Biochemist: The target is UPF0342 protein RBAM_010030 from Bacillus velezensis: MAVHFYDAAYDLEKALRNSDEYSRLRGLYDQVNADESAKRMFDNFRNVQLQLQQKQMSGEEITQEEVEQAQKTVALVQQHELISQLMEAEQRMSMLIGELNKIIMKPLEELYGSQQ

The starting binder is a nanobody of 118 residues: EVQLVESGGGLVQPGGSLRLSCAASGFYFFNTVDSWVRQAPGKGLEWIGRITGGGITSYNPSLQSLVTISRDNSKNTLYLQMNSLRAEDTATYYCARRNEIFEYRMYWGQGTTVTVSS

Backbone model:
Amino acid sequence: MAVHFYDAAYDLEKALRNSDEYSRLRGLYDQVNADESAKRMFDNFRNVQLQLQQKQMSGEEITQEEVEQAQKTVALVQQHELISQLMEAEQRMSMLIGELNKIIMKPLEELYGSQQ
Amino acid sequence: EVQLVESGGGLVQPGGSLRLSCAASGFYFFNTVDSWVRQAPGKGLEWIGRITGGGITSYNPSLQSLVTISRDNSKNTLYLQMNSLRAEDTATYYCARRNEIFEYRMYWGQGTTVTVSS
């Protein structure tokens, strides 16, 4: 009785690992990390974004130069064919996770309804 | 693909109130943290506050009494309510959205200008 939910959760994990979305994400991730130039560009993009995120979460001021740098790194990685494909695969995975969460939350949504 | 569009800016008198909107489109309906920031003329960006998908807010302590951030997930829209506006609140206001799963995925809107003047 106590582990029924966890058994279902592990079945969901297996399904996710076997999904086309995960396979595509893993393959692109491996390709980016195997290409030294792509890896450096992707790592720089991530570092710039995470530093800005840390400032937002801590309430620190963010300069115009920092926003401009973040916008430039987004533009640069979106022009890179391999990295842009990886970012598309990440978006699809995020949408899949969102849909799974919606299914999991459905009983509570039905009980309380939408708030408006 | 992912787009944030601010609206609701304009001219308002001192002491007035204004509600800004940020309409989001694209794919990050869940697992996002949304923020408002502003930039006064000739100054850097100032963080106003943030809201999670679950509605948990955190504010810049210096602005907390003047602003309220809210989010309507059904409309994929972020709001900033500002009250008791002063001339120093004149700025361009931006919204931003961050993915909680892929945390480096952050997007910025184009900004909407608020001018507080008599």
């Amino acid at each position: 009785m106590a582990v029924h939910f966890y058994d279902a959760a592990y079945d969901l994990e297996k399904a996710l690992r076997n999904s086309d979305e995960y396979s595509r994400l893993r393959g692109l991730y491996d390709q980016v990390n195997a290409d030294e130039s792509a890896k450096r560009m992707f790592d720089n993009f991530r570092n710039v974004q995470l530093q800005l995120q840390q400032k937002q979460m801590s309430g620190e001021e963010i300069t115009q130069e920092e926003v401009e740098q973040a916008q430039k790194t987004v533009a640069l990685v979106q022009q890179h064919e391999l990295i842009s494909q990886l970012m598309e695969a990440e978006q699809r995975m995020s949408m899949l996770i969102g849909e799974l969460n919606k299914i999991i939350m459905k009983p509570l949504e039905e009980l309380y309804g939408s708030q408006q | 693909e992912v787009q944030l569009v601010e609206s609701g800016g304009g001219l308002v008198q001192p002491g007035g109130s204004l509600r800004l909107s940020c309409a989001a489109s694209g794919f990050y309906f869940f697992n996002t943290v949304d923020s408002w920031v502003r930039q006064a003329p000739g100054k850097g960006l100032e963080w106003i506050g943030r809201i999670t998908g679950g509605g948990i807010t955190s504010y810049n302590p210096s602005l907390q009494s003047l602003v309220t951030i809210s989010r309507d997930n059904s409309k994929n829209t972020l709001y900033l309510q500002m009250n008791s506006l002063r001339a120093e609140d004149t700025a361009t206001y931006y919204c931003a959205r961050r993915n909680e799963i892929f945390e480096y995925r952050m997007y910025w809107g184009q900004g909407t200008t608020v001018t507080v003047s008599s």

What is the site like?

Structural biologist: It is mostly helical, mixing nonpolar target residues such as F42, F45 and M87 with polar ones such as Q49, E90 and S94. Every structure and binding effect discussed here is computed, not measured. Numbering runs sequentially along each chain, without an antibody scheme.

Biochemist: Does the binder's Y104N+R105Y mutant bind more tightly than the start?

Structural biologist: No, predicted binding is weaker, so the start remains our working design. These CDR3 substitutions move an aromatic ring along by one position and remove a positive charge. Neither design docks convincingly, so contacts cannot explain the difference.

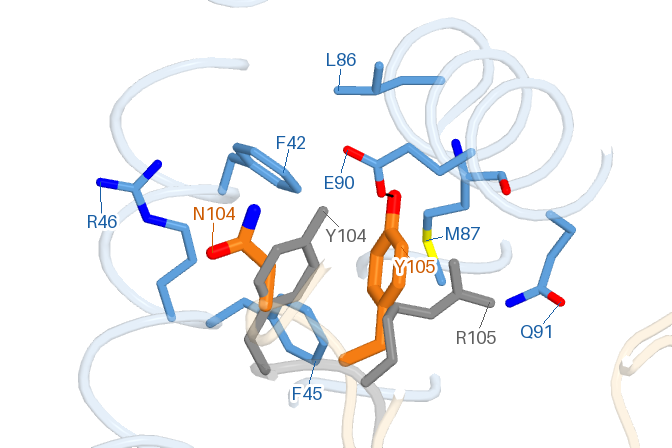
Y104N+R105Y near target F42, F45 and E90, with old side chains gray, new ones orange and target residues blue. These views use one predicted model apiece and draw its polar contacts as dashes; a bond that most other predictions lack is treated as absent in the text.

Biochemist: Is R105M a gain-of-affinity substitution?

Structural biologist: Yes, predicted affinity improves, and this becomes the working design. The binder now adopts a definite pose, with its M105 against target M87, E90 and Q91. A flexible, uncharged side chain may fit that helical surface better than arginine.

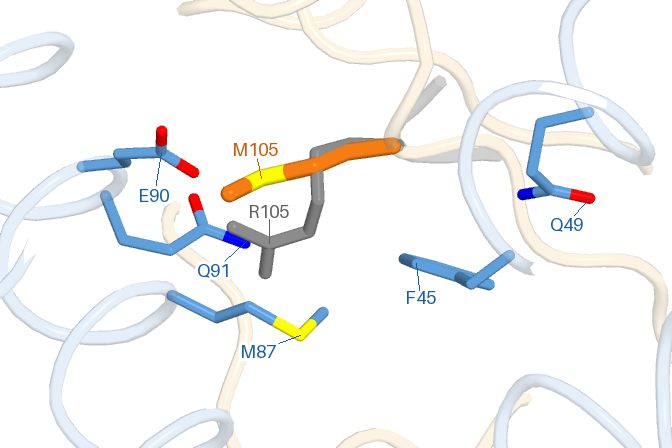
R105M beside target M87, E90 and Q91.

Biochemist: Is Y28W better, worse or the same for binding?

Structural biologist: About the same in the prediction, so it is not kept. In CDR1, tyrosine rests on target M95, and the larger tryptophan also reaches Q91. The binder's framework picks up contacts too, without a net benefit.

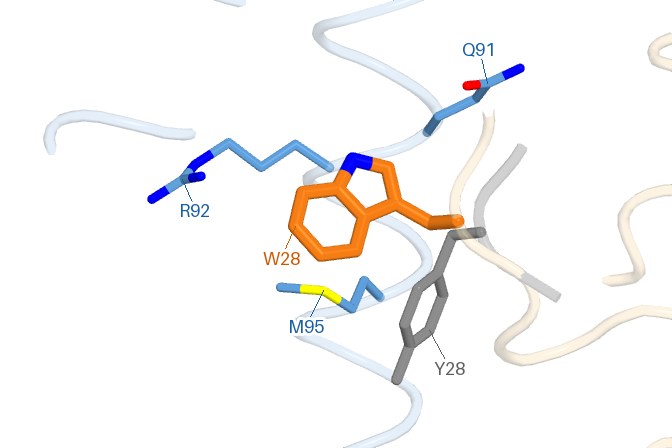
Y28W beside target Q91, R92 and M95.

Biochemist: In what direction, if any, would R98Y+M106Q move binding?

Structural biologist: Probably downward, as modelled, and the pair is dropped. In CDR3, position 98 still lies against target Q53, and the backbone at 106 still hydrogen-bonds to target Q49. Those unchanged contacts leave the likely loss unexplained.

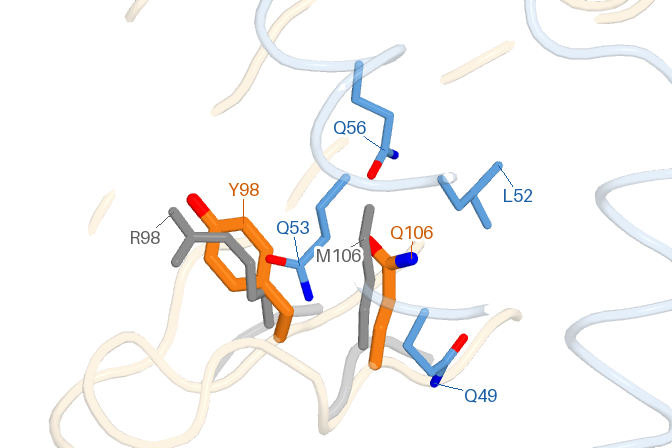
R98Y+M106Q with target Q49, L52, Q53 and Q56.

Biochemist: True or false: with F30W+N99L, the binder no longer binds as well as the working design.

Structural biologist: True, it is predicted to bind far less well. F30 in CDR1 normally touches target G98 and K102, while N99 in CDR3 hydrogen-bonds to target S94. The mutant has no reliable pose. The bulkier ring or the lost polar group could be responsible, and neither substitution is kept.

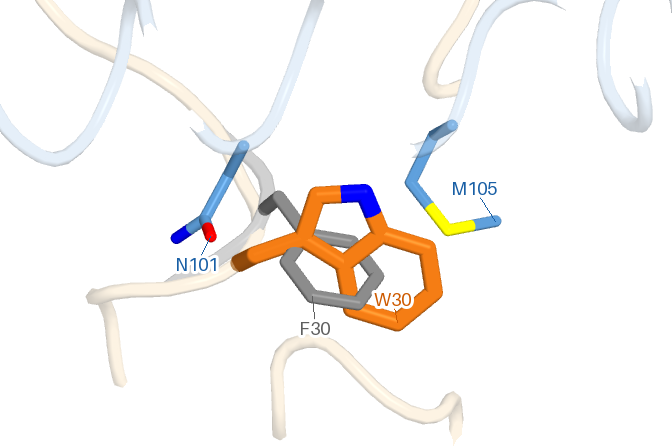
F30W near target N101 and M105, with the old binder laid onto the new pose.

Biochemist: Could F102K give the binder a tighter hold?

Structural biologist: No, the expected hold is far looser. The binder's F102, in CDR3, lies across target E90, M93 and S94, and with lysine the docking becomes uncertain. Lysine could in principle pair with the glutamate, but this patch seems to need the broad nonpolar ring, which stays.

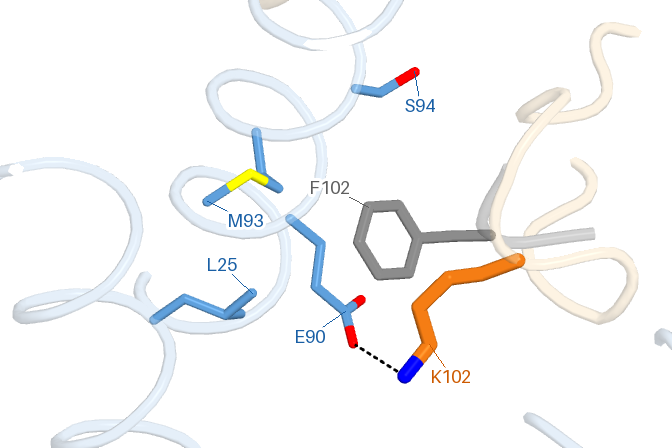
F102K with target L25, E90, M93 and S94.

Biochemist: Does the E103P mutant bind more tightly than the working design?

Structural biologist: No, computed binding is weaker, so glutamate stays. The backbone of binder E103 hydrogen-bonds to target Q53, whereas proline only grazes target L50 and Q53. Proline lacks an amide hydrogen and restricts the backbone, which may disturb the shape of CDR3.

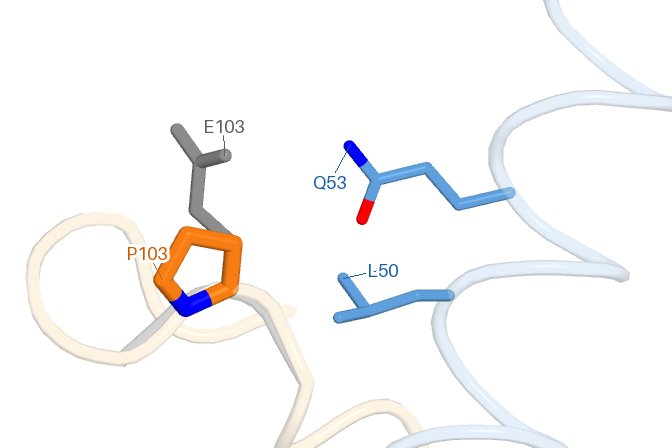
E103P beside target L50 and Q53.

Biochemist: Does E103L+M105N bring a gain in affinity?

Structural biologist: No, predicted affinity is essentially unchanged, and the pair is set aside. Leucine also loses the bond to target Q53, while binder N105 trades methionine's packing for a hydrogen bond to target E90. The effects may cancel, or proline's problem may be more its rigidity than the missing bond.

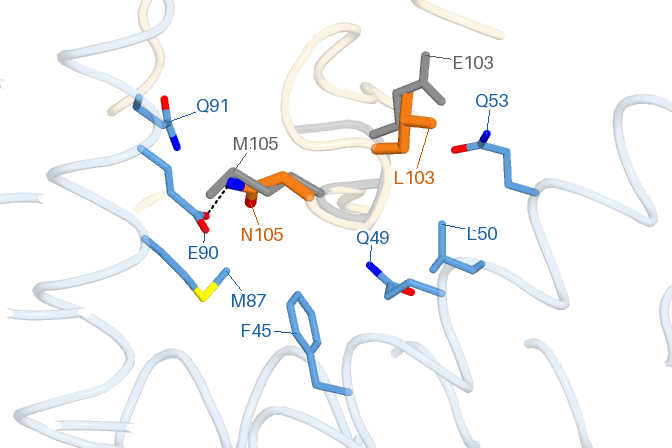
E103L+M105N with target L50, Q53, M87 and E90.

Biochemist: Is Y104K better, worse or the same as the working design?

Structural biologist: Far worse for predicted binding, so tyrosine stays. Binder Y104 nestles among target F42, F45, R46 and E90, hydrogen-bonding to E90 and, through its backbone, to Q49. Lysine leaves no trustworthy pose. I infer that this partly aromatic pocket needs a ring, which also fits the earlier mutant containing Y104N.

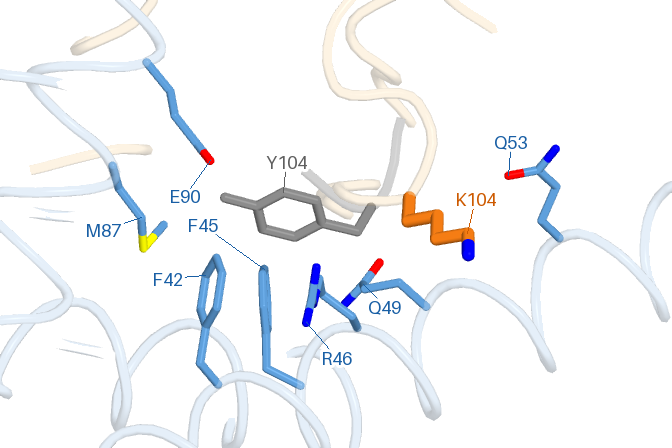
Y104K among target F42, F45, R46, Q49 and E90.

Biochemist: Which way, if any, would M105Q+Y107D move binding?

Structural biologist: Upward in the prediction, giving a new working design. Binder Q105 replaces methionine's packing with a hydrogen bond to target E90. Binder D107 gives up tyrosine's contact with target V74 and just brushes Q91. The pose shifts, losing backbone bonds to target Q49 but pairing the backbones of framework L45 and target I62. Neither substitution can take the credit alone.

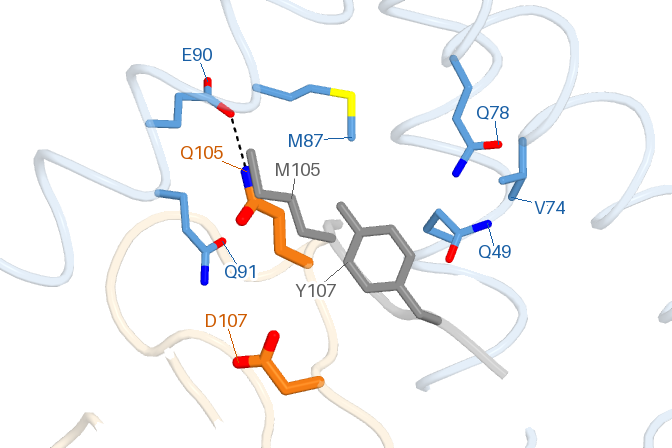
M105Q+Y107D with target V74, M87, E90 and Q91.

Biochemist: True or false: adding N99D weakens binding.

Structural biologist: False, it is expected to bind about as well. Asparagine and aspartate are similar in size, and both hydrogen-bond to target S94. The added charge brings no evident advantage, so the binder keeps N99.

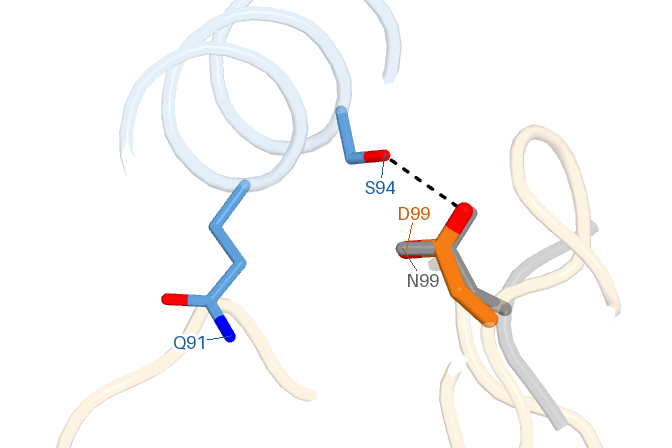
N99D beside target Q91 and S94.

Biochemist: Could Y28Q+D107Y tighten the hold?

Structural biologist: Yes, the modelled hold is slightly tighter, and both are carried forward. Binder Y28 leans on target K102 beforehand, while its replacement only skims target M95. The restored binder Y107 covers target V74 again. The pose shifts, and binder Y104 regains its backbone bond to target Q49, so the gain has several possible sources.

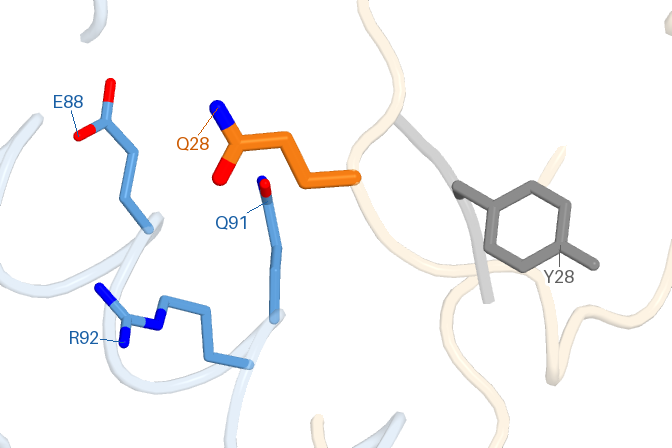
Y28Q near target E88, Q91 and R92, with the old binder laid onto the new pose.

Biochemist: Does the F29S+Q105M mutant bind more tightly?

Structural biologist: No, predicted binding is far weaker, and the pair is rejected. In CDR1, F29 has only a glancing contact with target S94, and serine here finds no lasting partner. Binder Q105 by now hydrogen-bonds to target E90, Q91 and the backbone of M87. Methionine touches the same residues without those bonds, a plausible cost, though this pair alone cannot establish it.

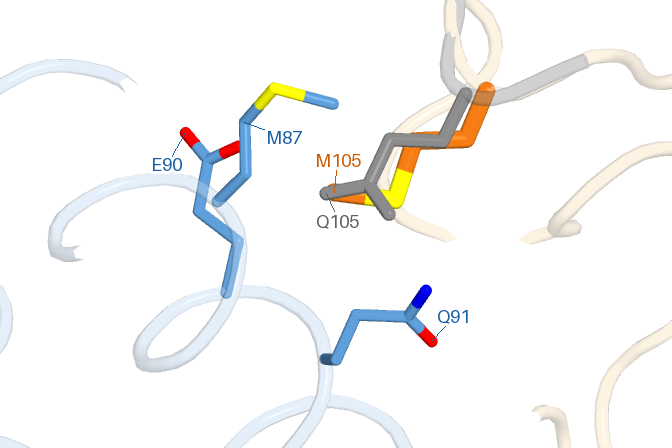
Q105M beside target M87, E90 and Q91.

Biochemist: Is N99G+Q105R a gain-of-affinity pair?

Structural biologist: No, it reduces computed affinity and is not kept. Glycine loses the hydrogen bond to target S94 and may loosen CDR3. Arginine keeps the bond to target M87's backbone and forms a salt bridge with E90, but the pose moves and binder I101 leaves target S94. A new salt bridge does not guarantee a better interface.

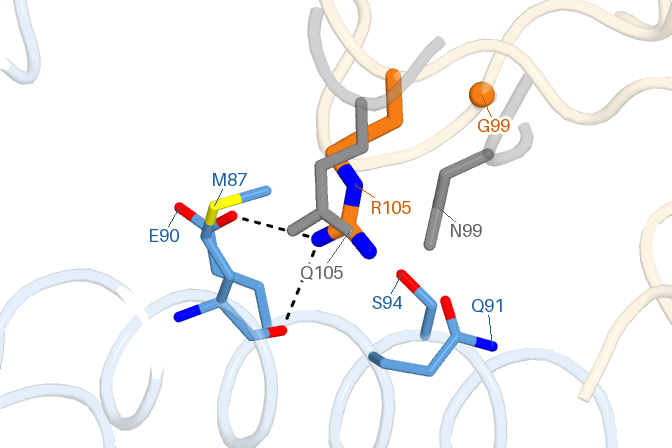
N99G+Q105R with target M87, E90, Q91 and S94.

Biochemist: Is Y107L better, worse or the same?

Structural biologist: About the same for modelled binding, so tyrosine remains. Either side chain sits against target V74, suggesting that this nonpolar contact does not require an aromatic ring.

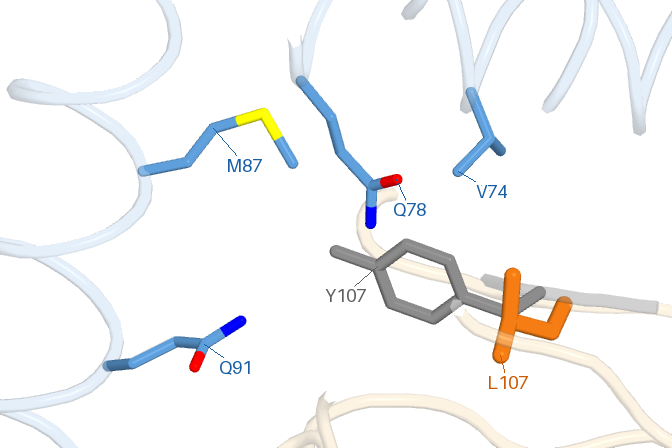
Y107L with target V74, Q78, M87 and Q91.

Biochemist: In what direction, if any, would F29S alone move binding?

Structural biologist: Slightly upward, by prediction, and it joins the working design. This time the small serine settles against target S94 and M95 and hydrogen-bonds to S94, which phenylalanine hardly reaches. That points to Q105M, alone or in combination, as the source of the large loss with F29S+Q105M.

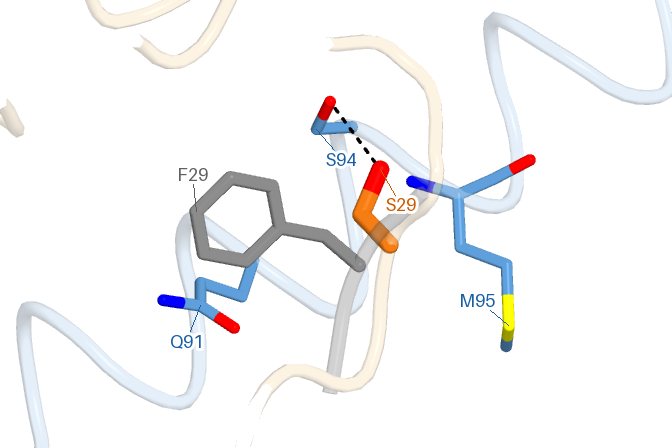
F29S beside target Q91, S94 and M95.

Biochemist: True or false: with I56S, the binder no longer binds as well.

Structural biologist: False, predicted binding is about equal, and the substitution is not adopted. I56 in CDR2 touches Q116 at the target's end, while serine makes no stable contact. That peripheral packing appears to contribute little.

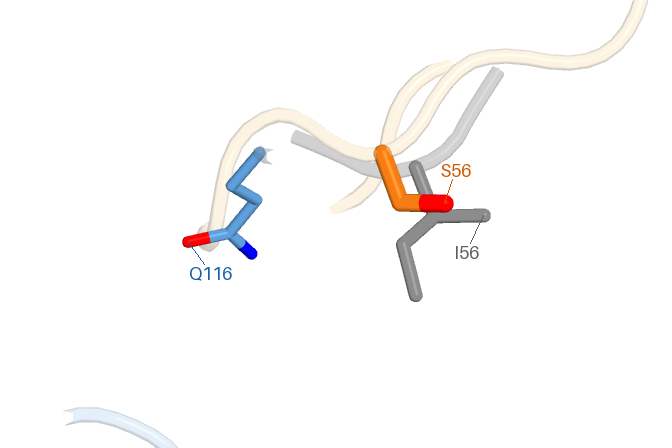
I56S beside target Q116.

Biochemist: Could E103S give a tighter hold?

Structural biologist: No, the computed hold stays similar, so the binder keeps E103. In this pose glutamate only brushes target L50 and Q53. Serine hydrogen-bonds to that glutamine, but neighboring binder Y104 loses packing against target M87 and E90, perhaps offsetting it.

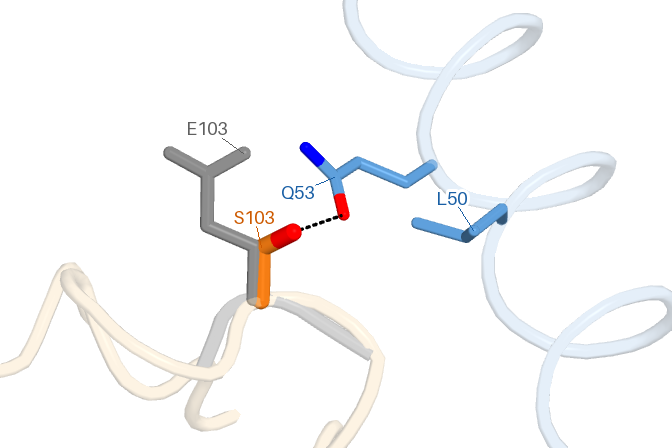
E103S beside target L50 and Q53.

Biochemist: Does the N99L+Y104F mutant bind more tightly?

Structural biologist: No, predicted binding is essentially unchanged, and neither is kept. Leucine exchanges the hydrogen bond to target S94 for contact with Q91. Phenylalanine loses the bond to target E90 but still fills the pocket by F42, F45 and R46, so the ring seems more important than the hydroxyl. Tolerance of N99L also casts suspicion on F30W in the earlier pair, although the backgrounds differ.

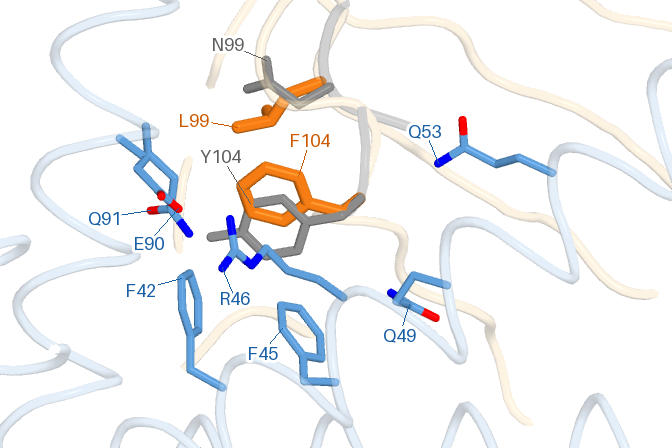
N99L+Y104F with target F42, F45, R46, E90 and Q91.

Biochemist: Which design is best overall?

Structural biologist: The one carrying Y28Q+F29S+R105Q relative to the start: EVQLVESGGGLVQPGGSLRLSCAASGFQSFNTVDSWVRQAPGKGLEWIGRITGGGITSYNPSLQSLVTISRDNSKNTLYLQMNSLRAEDTATYYCARRNEIFEYQMYWGQGTTVTVSS

It is predicted to bind far better than the starting nanobody, with moderate confidence in the modelled interface.

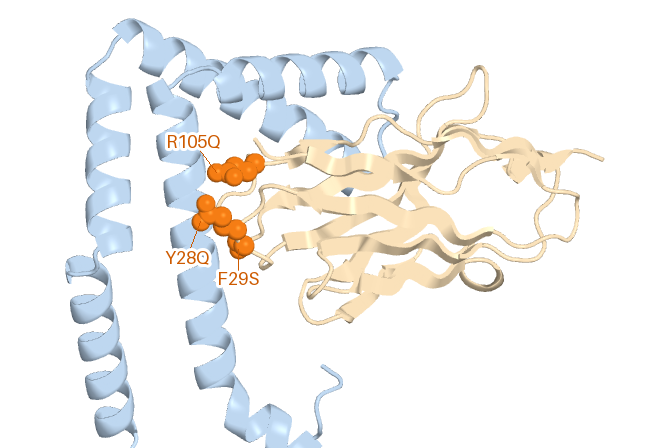
The final complex, with the target pale blue, the binder pale orange and side chains that differ from the start as orange spheres.

Biochemist: What does this target want from a binder?

Structural biologist: The predictions favor an interface carried by CDR3. They call for an aromatic ring at binder position 104, in the pocket formed by target F42, F45 and R46, and phenylalanine at binder 102, against target E90, M93 and S94. At binder 105, methionine improves on the starting arginine, but the later designs favor glutamine, whose neutral amide bonds to target E90, Q91 and the M87 backbone.

Around that core, they slightly favor serine at binder 29, facing target S94, and accept tyrosine or leucine at binder 107, over target V74. Framework L45 and W108 add packing around target V67, though neither is varied. Binder positions 28, 56, 99 and 103 tolerate some change.

The predictions argue against lysine in place of the binder's rings at 102 and 104, and against proline at 103. F30W, N99G+Q105R and, less certainly, R98Y+M106Q also deserve caution, though that evidence comes only from paired substitutions.